# A helical minibinder against an Actinomycetospora pRiA4b ORF-3 family protein

The target is a plasmid pRiA4b ORF-3 family protein from Actinomycetospora, and the sequence used here may represent one domain of it. Its binding site spans loops, strands and a helix, mixing acidic side chains with nonpolar ones.

Target sequence: MRKKARRTTRTTRIHLVGLALNGVEPPVTRSLELAADTDLEDLHLVLQAAMGWSNSHLHEFEVGGVTYGEPEGDEMEDEAGVRLSSLVEVGGTLTYTYDYGDLWGHTLTVLALSEPEPGVTYPRLVSAAGACPPEDCGGPMGYADLLAALRDPDDASHDEVVDWLGADFDPADPQREQLEQALAAQAWTPLGS

The starting binder has 63 residues and meets the target with two helices.

Starting binder sequence: MTYKEFFKAYREFKARMQAAFAKNRAEGLTDEEYKQAKKMGADWRARVPKLLEEAREEARRRR

Here is the predicted structure of the unmutated complex.
């Protein structure tokens, strides 16, 4: 399906977006409905909330060989005012990297475009699987080690990991209610923009 | 280090880590390869704050 911005422009259309955290097991995924005219600056905040990140590190988007973010010198385009709908058609992807040290890579896929549903608050979390990894755990490989230590009481780091995550940390549980609560801070009215 | 140099180093680091992770997923890394990839990641993480501060200072001198 193609975007029809000029002839069918309303307040906004809605993207269904799939989000996958790269290189993590069990898989961490989300799907969201969000305004098609969401700019990358706002998209960053939506992704942080939908994932469960705390926005304590730098980030970047990449699409078509172009990098967007908060400008650090002249090495990337400014993300402010750049609309997701201007960069990616339905079926297209972009990359979102959070934390230049830990390298949390995410693949975003624009899955569909639809009309806003009356009475629905956006962004809306449609599905969630997998817990967000803890901040500063050393990226995908560090997280794998952390989980292995959590599951092995004889691991030298086991007690420290239990103190950090809690003995009941479940890497398969996205804690969806917490994600929805964080997303509520990003909410907007579909017909009043 | 300038922002240009930092981001060049970052892109090189990112490509190497992505390649290591892809190999691990597809065929597994040897213990030595896994240890080496972890050390590369840890070394980079330790350097990032200083390298960014150097780039920020250099950008201020150019204003």
């Amino acid at each position: 399906m193609r975007k029809k911005a000029r002839r069918t422009t309303r307040t906004t259309r809605i993207h269904l977006v799939g989000l996958a955290l790269n290189g993590v097991e069990p898989p961490v995924t989300r799907s969201l409905e969000l305004a098609a005219d969401t700019d990358l600056e706002d998209l960053h905040l939506v992704l942080q909330a939908a994932m469960g990140w705390s926005n304590s590190h730098l980030h970047e988007f990449e699409v078509g060989g172009v990098t967007y973010g908060e400008p650090e010198g002249d090495e990337m385009e400014d993300e402010a005012g750049v609309r997701l709908s201007s960069l990616v058609e339905v079926g297209g992807t972009l990359t979102y990297t959070y934390d230049y040290g830990d390298l949390w890579g995410h693949t975003l896929t624009v899955l569909a475009l639809s009309e806003p549903e009356p009475g629905v608050t956006y962004p809306r979390l449609v599905s969630a699987a997998g817990a967000c990894p803890p901040e500063d755990c050393g990226g995908p490989m560090g997280y794998a080690d952390l989980l292995a230590a959590l599951r092995d009481p004889d691991d030298a780091s086991h007690d420290e990991v239990v103190d950090w995550l809690g003995a009941d940390f479940d890497p398969a549980d996205p804690q969806r209610e917490q994600l929805e609560q964080a997303l509520a801070a990003q909410a907007w009215t579909p017909l009043g923009s | 280090m300038t922002y240009k140099e930092f981001f060049k180093a970052y892109r090189e680091f990112k490509a190497r880590m992505q390649a290591a992770f892809a190999k691990n997923r597809a065929e597994g890394l040897t213990d030595e390869e896994y240890k080496q990839a972890k050390k590369m990641g840890a070394d980079w993480r330790a350097r990032v704050p200083k390298l960014l501060e150097e780039a920020r200072e250099e950008a201020r001198r150019r204003r």

All structures and binding outcomes here are predictions, with no experimental measurements behind them. Each design is made from the current lead, the best binder so far, and compared with it. Swaps always refer to binder positions.

## Contacts across both helices

As a result of A37D and K38W, both in helix 2, predicted affinity toward the target is lost. Binder Lys38 lies against target Met141 and forms a salt bridge with target Asp145, whereas tryptophan keeps only a hydrogen bond to Asp145. The new Asp37 still touches Met141, as alanine does. Removing a positive charge and adding a negative one probably suits this acidic neighborhood poorly, although the two effects cannot be separated. The starting binder remains the lead.

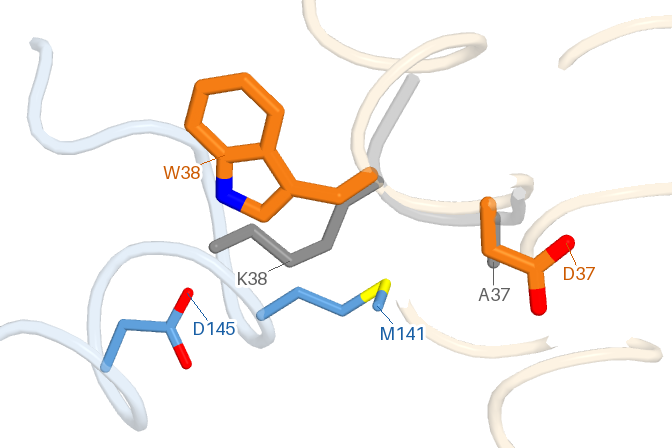
K38W and A37D beside target Met141 and Asp145, with old side chains in gray, new ones in orange and target residues in blue. The close-ups each come from a single predicted structure, whose polar contacts are dashed; only those that persist from model to model count as bonds in the text.

Benchmarked against the current lead, the design with Y10R and F21E in helix 1 ranks lower for predicted binding. The binder also adopts a different pose. Its Tyr10 hydrogen-bonds to target Glu60 and rests against target Tyr100 and Leu103, but Arg10 instead bonds to the backbone of target Asp136. Binder Phe21 only grazes target Pro140, while Glu21 meets target His57 and Leu58, hydrogen-bonding to the histidine and sitting near the like charge of target Asp99. Placing a charge at the largely nonpolar contact of position 10 may unsettle the original pose. Neither swap is kept.

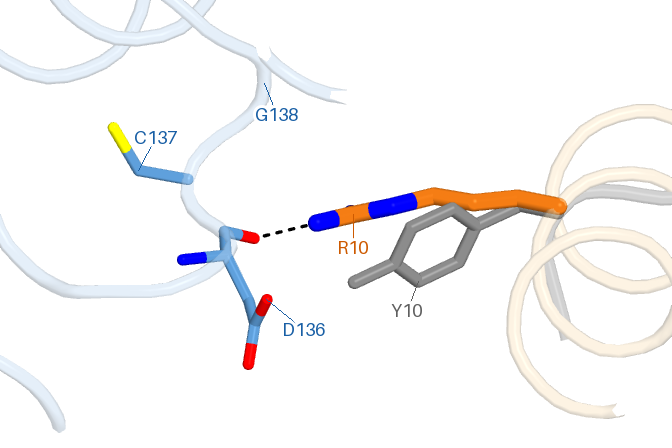
Y10R near target Asp136, Cys137 and Gly138, with the old binder laid onto the new pose.

With F7L in helix 1 and Y34R in helix 2, modelled binding strength seems lower than for the current lead. Binder Leu7 retains the contacts of phenylalanine with target Glu75, Met76 and Tyr100, but no longer reaches Glu72, which also loses its hydrogen bond from binder Tyr3. Binder Arg34 turns the tyrosine's hydrogen bond with target Asp145 into a salt bridge, while giving up contact with target Met141. The new charge pair apparently does not make up for losing both aromatic rings, and the design is set aside.

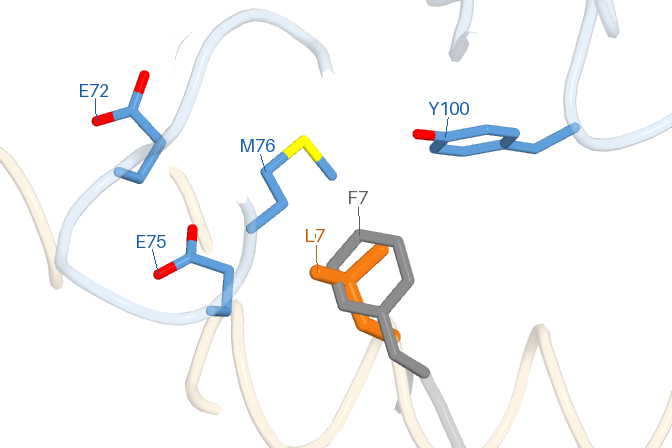
F7L among target Glu72, Glu75, Met76 and Tyr100.

## Along helix 1

K4D is predicted to be neutral for binding. Binder Lys4 rests against target Glu75, whereas aspartate hydrogen-bonds to the backbone of target Asp74 and lies close to the negative charges of both residues. The bond and the repulsion may offset each other, or this position may simply contribute little. The lead keeps Lys4.

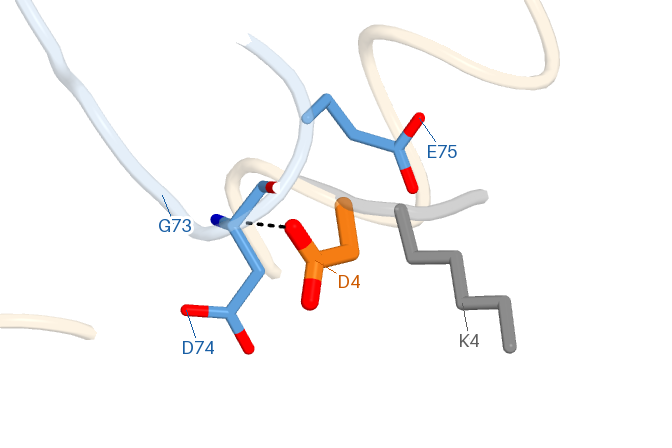
K4D next to target Gly73, Asp74 and Glu75.

As a result of F21M, computed affinity toward the target is gained. Where the binder's phenylalanine only brushes target Pro140, methionine settles against target Met141. A flexible, unbranched side chain may fit this edge of the site more easily than a rigid ring. This design becomes the lead.

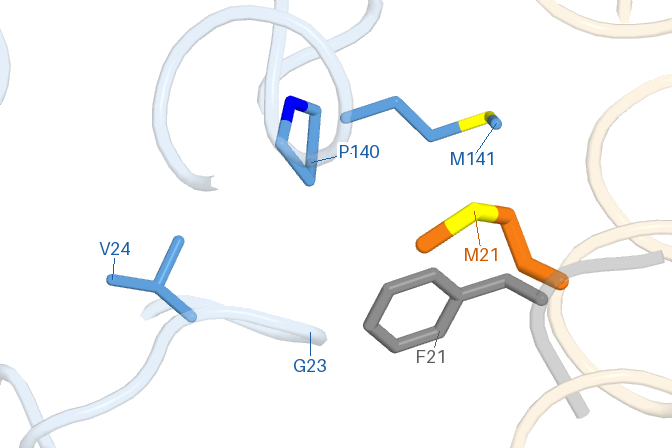
F21M with target Gly23, Val24, Pro140 and Met141.

Against the current lead, the design combining F7Y and Y10L ranks higher for predicted binding. Binder Tyr7 keeps a ring against target Glu75, Met76 and Tyr100, though the contact with Glu72 lapses. Binder Leu10 stays on Tyr100 but gives up the tyrosine's contacts with target Leu103 and Glu60, including the hydrogen bond. Elsewhere, binder Lys14 gains a hydrogen bond to target Thr97 and binder Val48 reaches Tyr100, while binder Met17 leaves Leu103. A smaller residue at position 10 may let the helices settle differently around Tyr100, but neither swap can be credited alone. Both are carried forward.

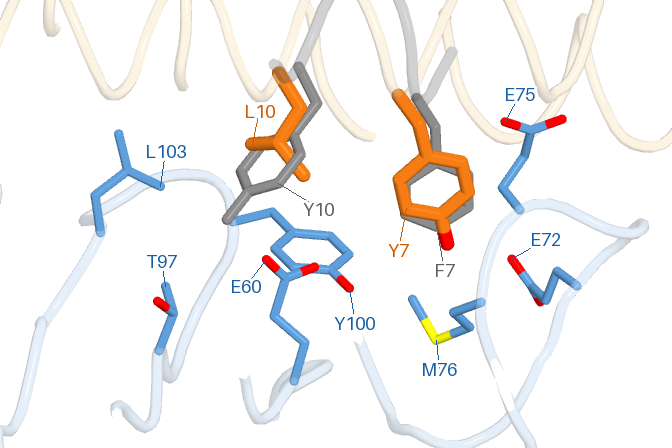
F7Y and Y10L facing target Glu60, Glu72, Glu75, Met76, Thr97, Tyr100 and Leu103.

For the L10I design, predicted binding strength seems lower than for the current lead. Either side chain touches target Tyr100, but with isoleucine the binder's Phe6 loses its contact with that ring, while its Tyr3 regains a hydrogen bond to target Glu72. Branching close to the backbone may disturb the local fit in this particular lead, although the contacts offer only a weak explanation. Leu10 stays.

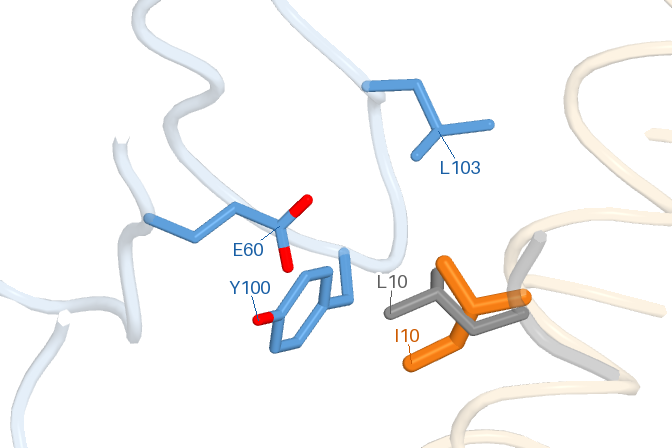
L10I near target Glu60, Tyr100 and Leu103.

Together, Y3L and K14M are predicted to be favorable for binding. Binder Leu3 keeps the tyrosine's contact with target Glu72 and drops the one with Gly73. Binder Met14 remains against target Leu103, giving up the lysine's salt bridge with target Glu60 and hydrogen bond to Thr97. Binder Tyr7 now reaches Glu72, while binder Phe6 and Trp44 lose contact with target Tyr100 and Gly101, respectively. Methionine may be a better neighbor for the nonpolar Leu103, since burying a charge is costly, but its effect is not isolated. Both swaps enter the lead.

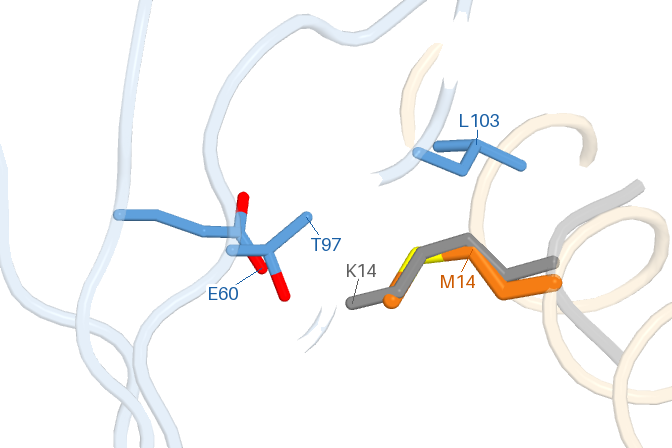
K14M beside target Glu60, Thr97 and Leu103.

As a result of M17E, predicted affinity is neither gained nor lost. In the current lead, binder Met17 only skims target Met141, and glutamate makes similarly faint contact with target Leu103. So loose a contact probably leaves room for a charge. Met17 is retained.

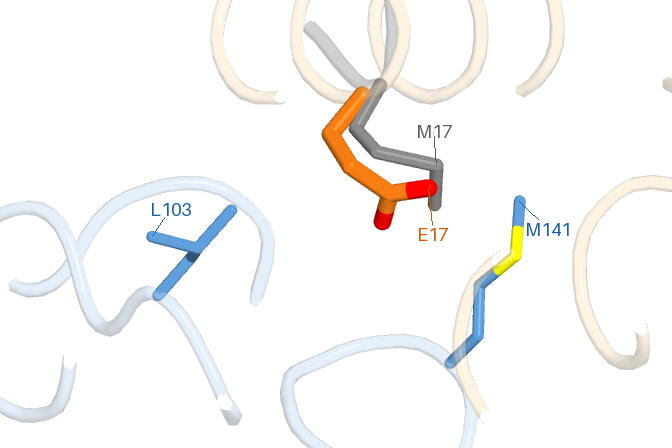
M17E with target Leu103 and Met141.

## Along helix 2

Benchmarked against the current lead, the design with A37G and R56P ranks far lower for predicted binding. Binder Ala37 sits against target Met141, which glycine hardly reaches. Binder Arg56 lies along target Glu72 and forms a salt bridge with it, whereas proline makes no lasting contact. Binder Tyr7 also loses Glu72 and Val48 loses target Tyr100, although binder Phe6 and Trp44 recover their earlier contacts. Glycine loosens helices and proline interrupts their backbone hydrogen bonding, so damage to helix 2 may compound the lost contacts. Both swaps are discarded.

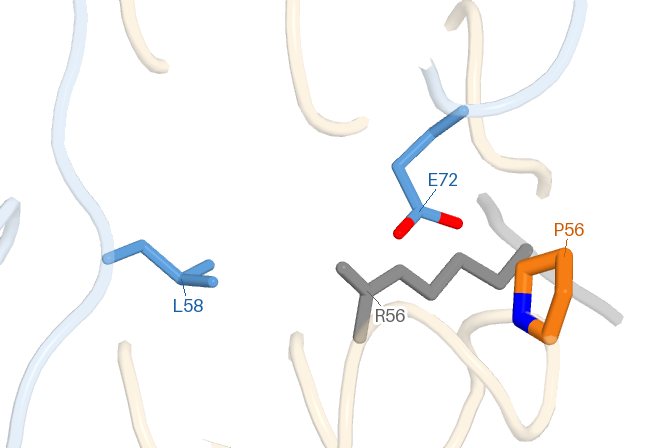
R56P near target Leu58 and Glu72.

With Y34W and V48L, modelled binding strength seems higher than for the current lead. Like tyrosine, binder Trp34 touches target Met141 and hydrogen-bonds to Asp145, but its larger ring also spreads over target Ala144 and Asp145. Binder Leu48 keeps the valine's contact with target Tyr100. Binder Met17 returns to target Leu103, and binder Arg45 moves its backbone-directed hydrogen bond from target Gly138 to Gly101. Broader coverage and leucine's greater preference for helices are both plausible contributors. The pair is carried forward.

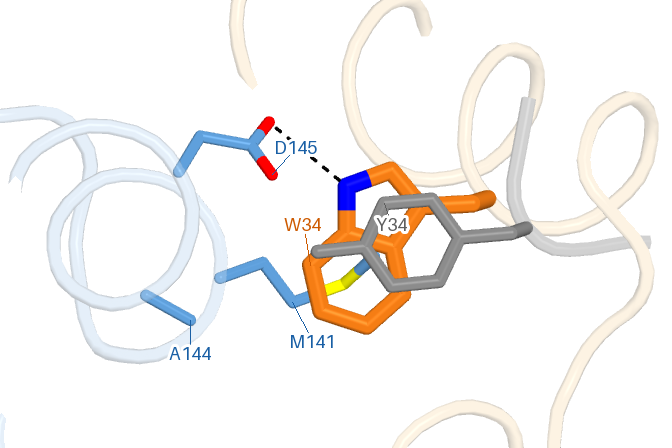
Y34W against target Met141, Ala144 and Asp145.

The combination of L3Y in helix 1 and W34Y in helix 2 is predicted to be neutral for binding. Binder Tyr3 adds target Gly73 to its contact with Glu72. Binder Tyr34 loses target Ala144, but still touches Met141 and Asp145, keeps the hydrogen bond to Asp145 and adds one to the Met141 backbone. Binder Lys4 picks up target Glu75, while binder Tyr7 and Arg56 fit less closely against Glu72, as does Lys38 against Asp145. Unless these reversions cancel each other, the earlier gains may owe more to their partner swaps, K14M and V48L. The lead keeps Leu3 and Trp34.

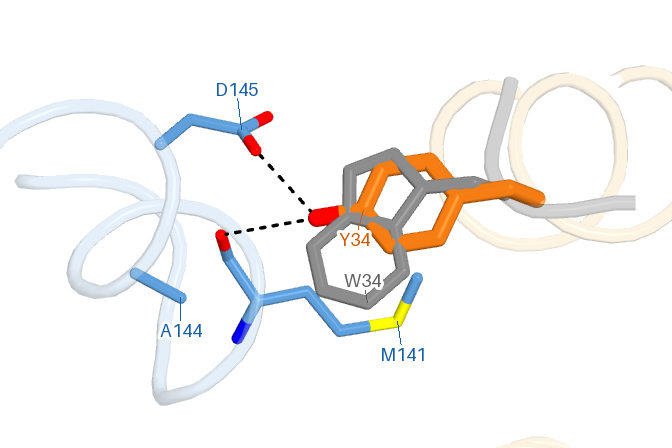
W34Y beside target Met141, Ala144 and Asp145.

## Helix 1 and the connecting loop

As a result of R11M in helix 1 and L29E in the loop, much predicted affinity is lost. In the current lead, binder Arg11 forms a salt bridge with target Glu60 and binder Leu29 lightly touches target Met141. Neither replacement holds a stable contact. Binder Tyr7 also loses target Glu72, and binder Arg45 loses its bond to target Gly101, though binder Lys4 and Met17 gain contact with target Glu75 and Met141, respectively. With Lys14 already replaced, removing Arg11 probably leaves Glu60 without a positive partner. Glu29 could also disturb the binder's own loop, so the cause remains uncertain. The lead is unchanged.

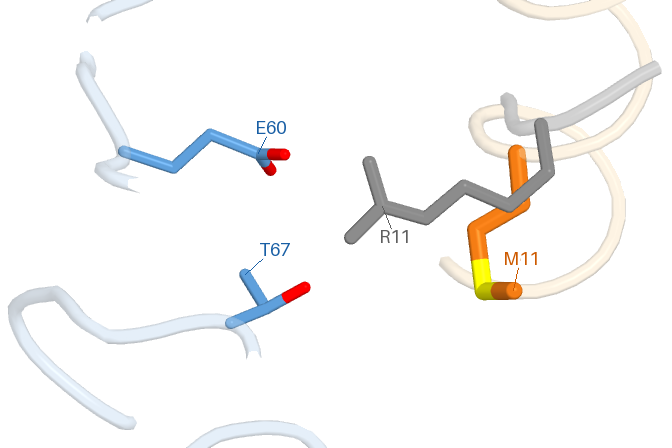
R11M near target Glu60 and Thr67.

Against the current lead, the design with K4E and L10I ranks about equally for predicted binding. Binder Lys4 only grazes target Glu75, and glutamate has no persistent contact. Binder Ile10 touches target Tyr100 as leucine does, while binder Tyr7 loses target Glu72. The earlier penalty for isoleucine may therefore depend on its surroundings, since the Phe6 contact it disrupted is already absent here, or K4E may mask it. Neither swap is adopted.

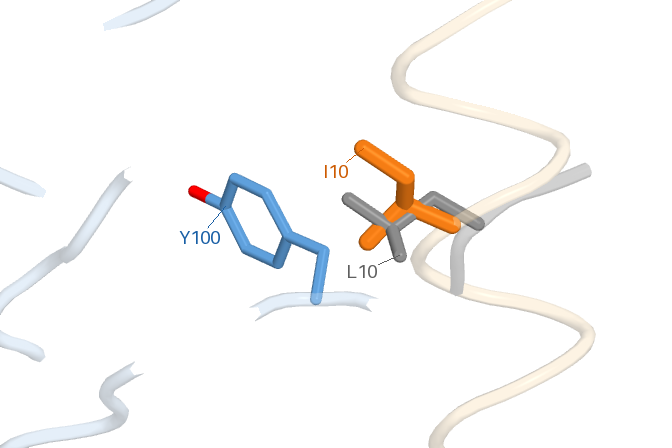
L10I against target Tyr100.

For the M21E design, computed binding strength seems level with the current lead. Binder Met21 now rests on target Pro140, and glutamate trades that contact for a hydrogen bond to the backbone of target Gly23. This edge apparently accepts a flexible side chain of either polarity. That tolerance points toward Y10R as the cause of the earlier change in pose, although the background differs. Met21 stays.

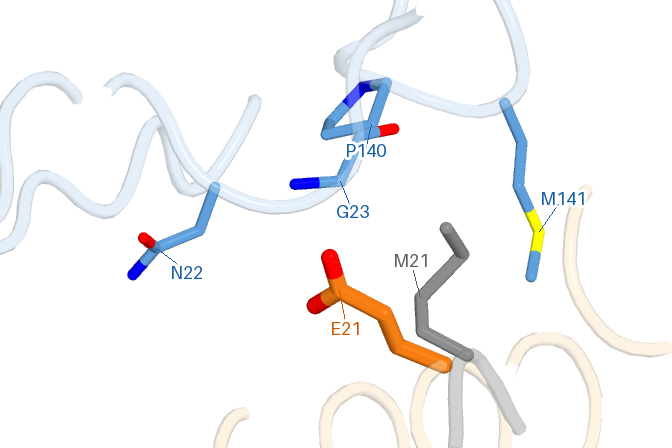
M21E among target Asn22, Gly23, Pro140 and Met141.

## What the site asks of a binder

The best design carries Y3L, F7Y, Y10L, K14M, F21M, Y34W and V48L. It ranks far above the starting binder for predicted binding, and its interface is modelled with confidence.

Final binder sequence: MTLKEFYKALREFMARMQAAMAKNRAEGLTDEEWKQAKKMGADWRARLPKLLEEAREEARRRR

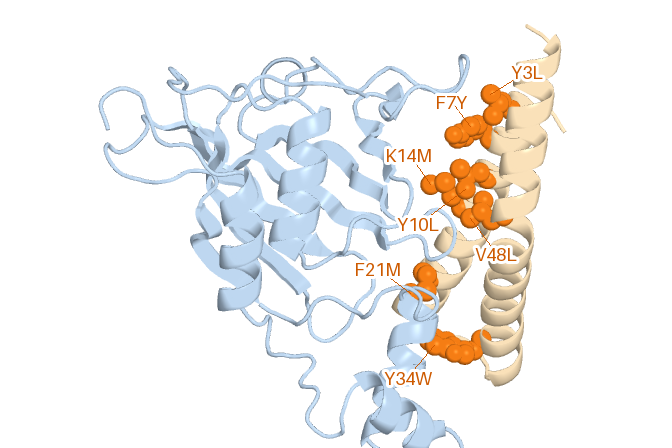
The final complex, with the target in pale blue, the binder in pale orange and side chains that differ from the start as orange spheres.

The predictions favor a largely nonpolar center over target Tyr100 and Leu103. Around Tyr100, the binder supplies an aromatic ring at position 7, leucines at 10 and 48, and a hydrogen bond from Trp44 to the target backbone. Its Phe13, Met14 and Met17 cover Leu103. At target Met141 and Asp145, the favored arrangement is tryptophan or tyrosine at binder position 34, combining a ring with a hydrogen bond, alongside alanine at 37.

Around this center, the favored designs keep binder Arg11, Lys38, Arg45 and Arg56 paired with target Glu60, Asp145, Asp102 and Glu72, respectively. Not every salt bridge is needed, since predicted binding improves in the design that loses the one from Lys14. Binder positions 4, 17 and 21 tolerate acidic residues, position 21 does better with methionine than phenylalanine, and position 3 appears to accept leucine or tyrosine.

The predictions argue against removing the positive partners at 11, 38 and 56, adding charge at 10, 29 or 37, giving up the rings at 7 and 34, and placing glycine or proline in helix 2. Each of these cautions comes from paired swaps, so the cost of any single change remains uncertain.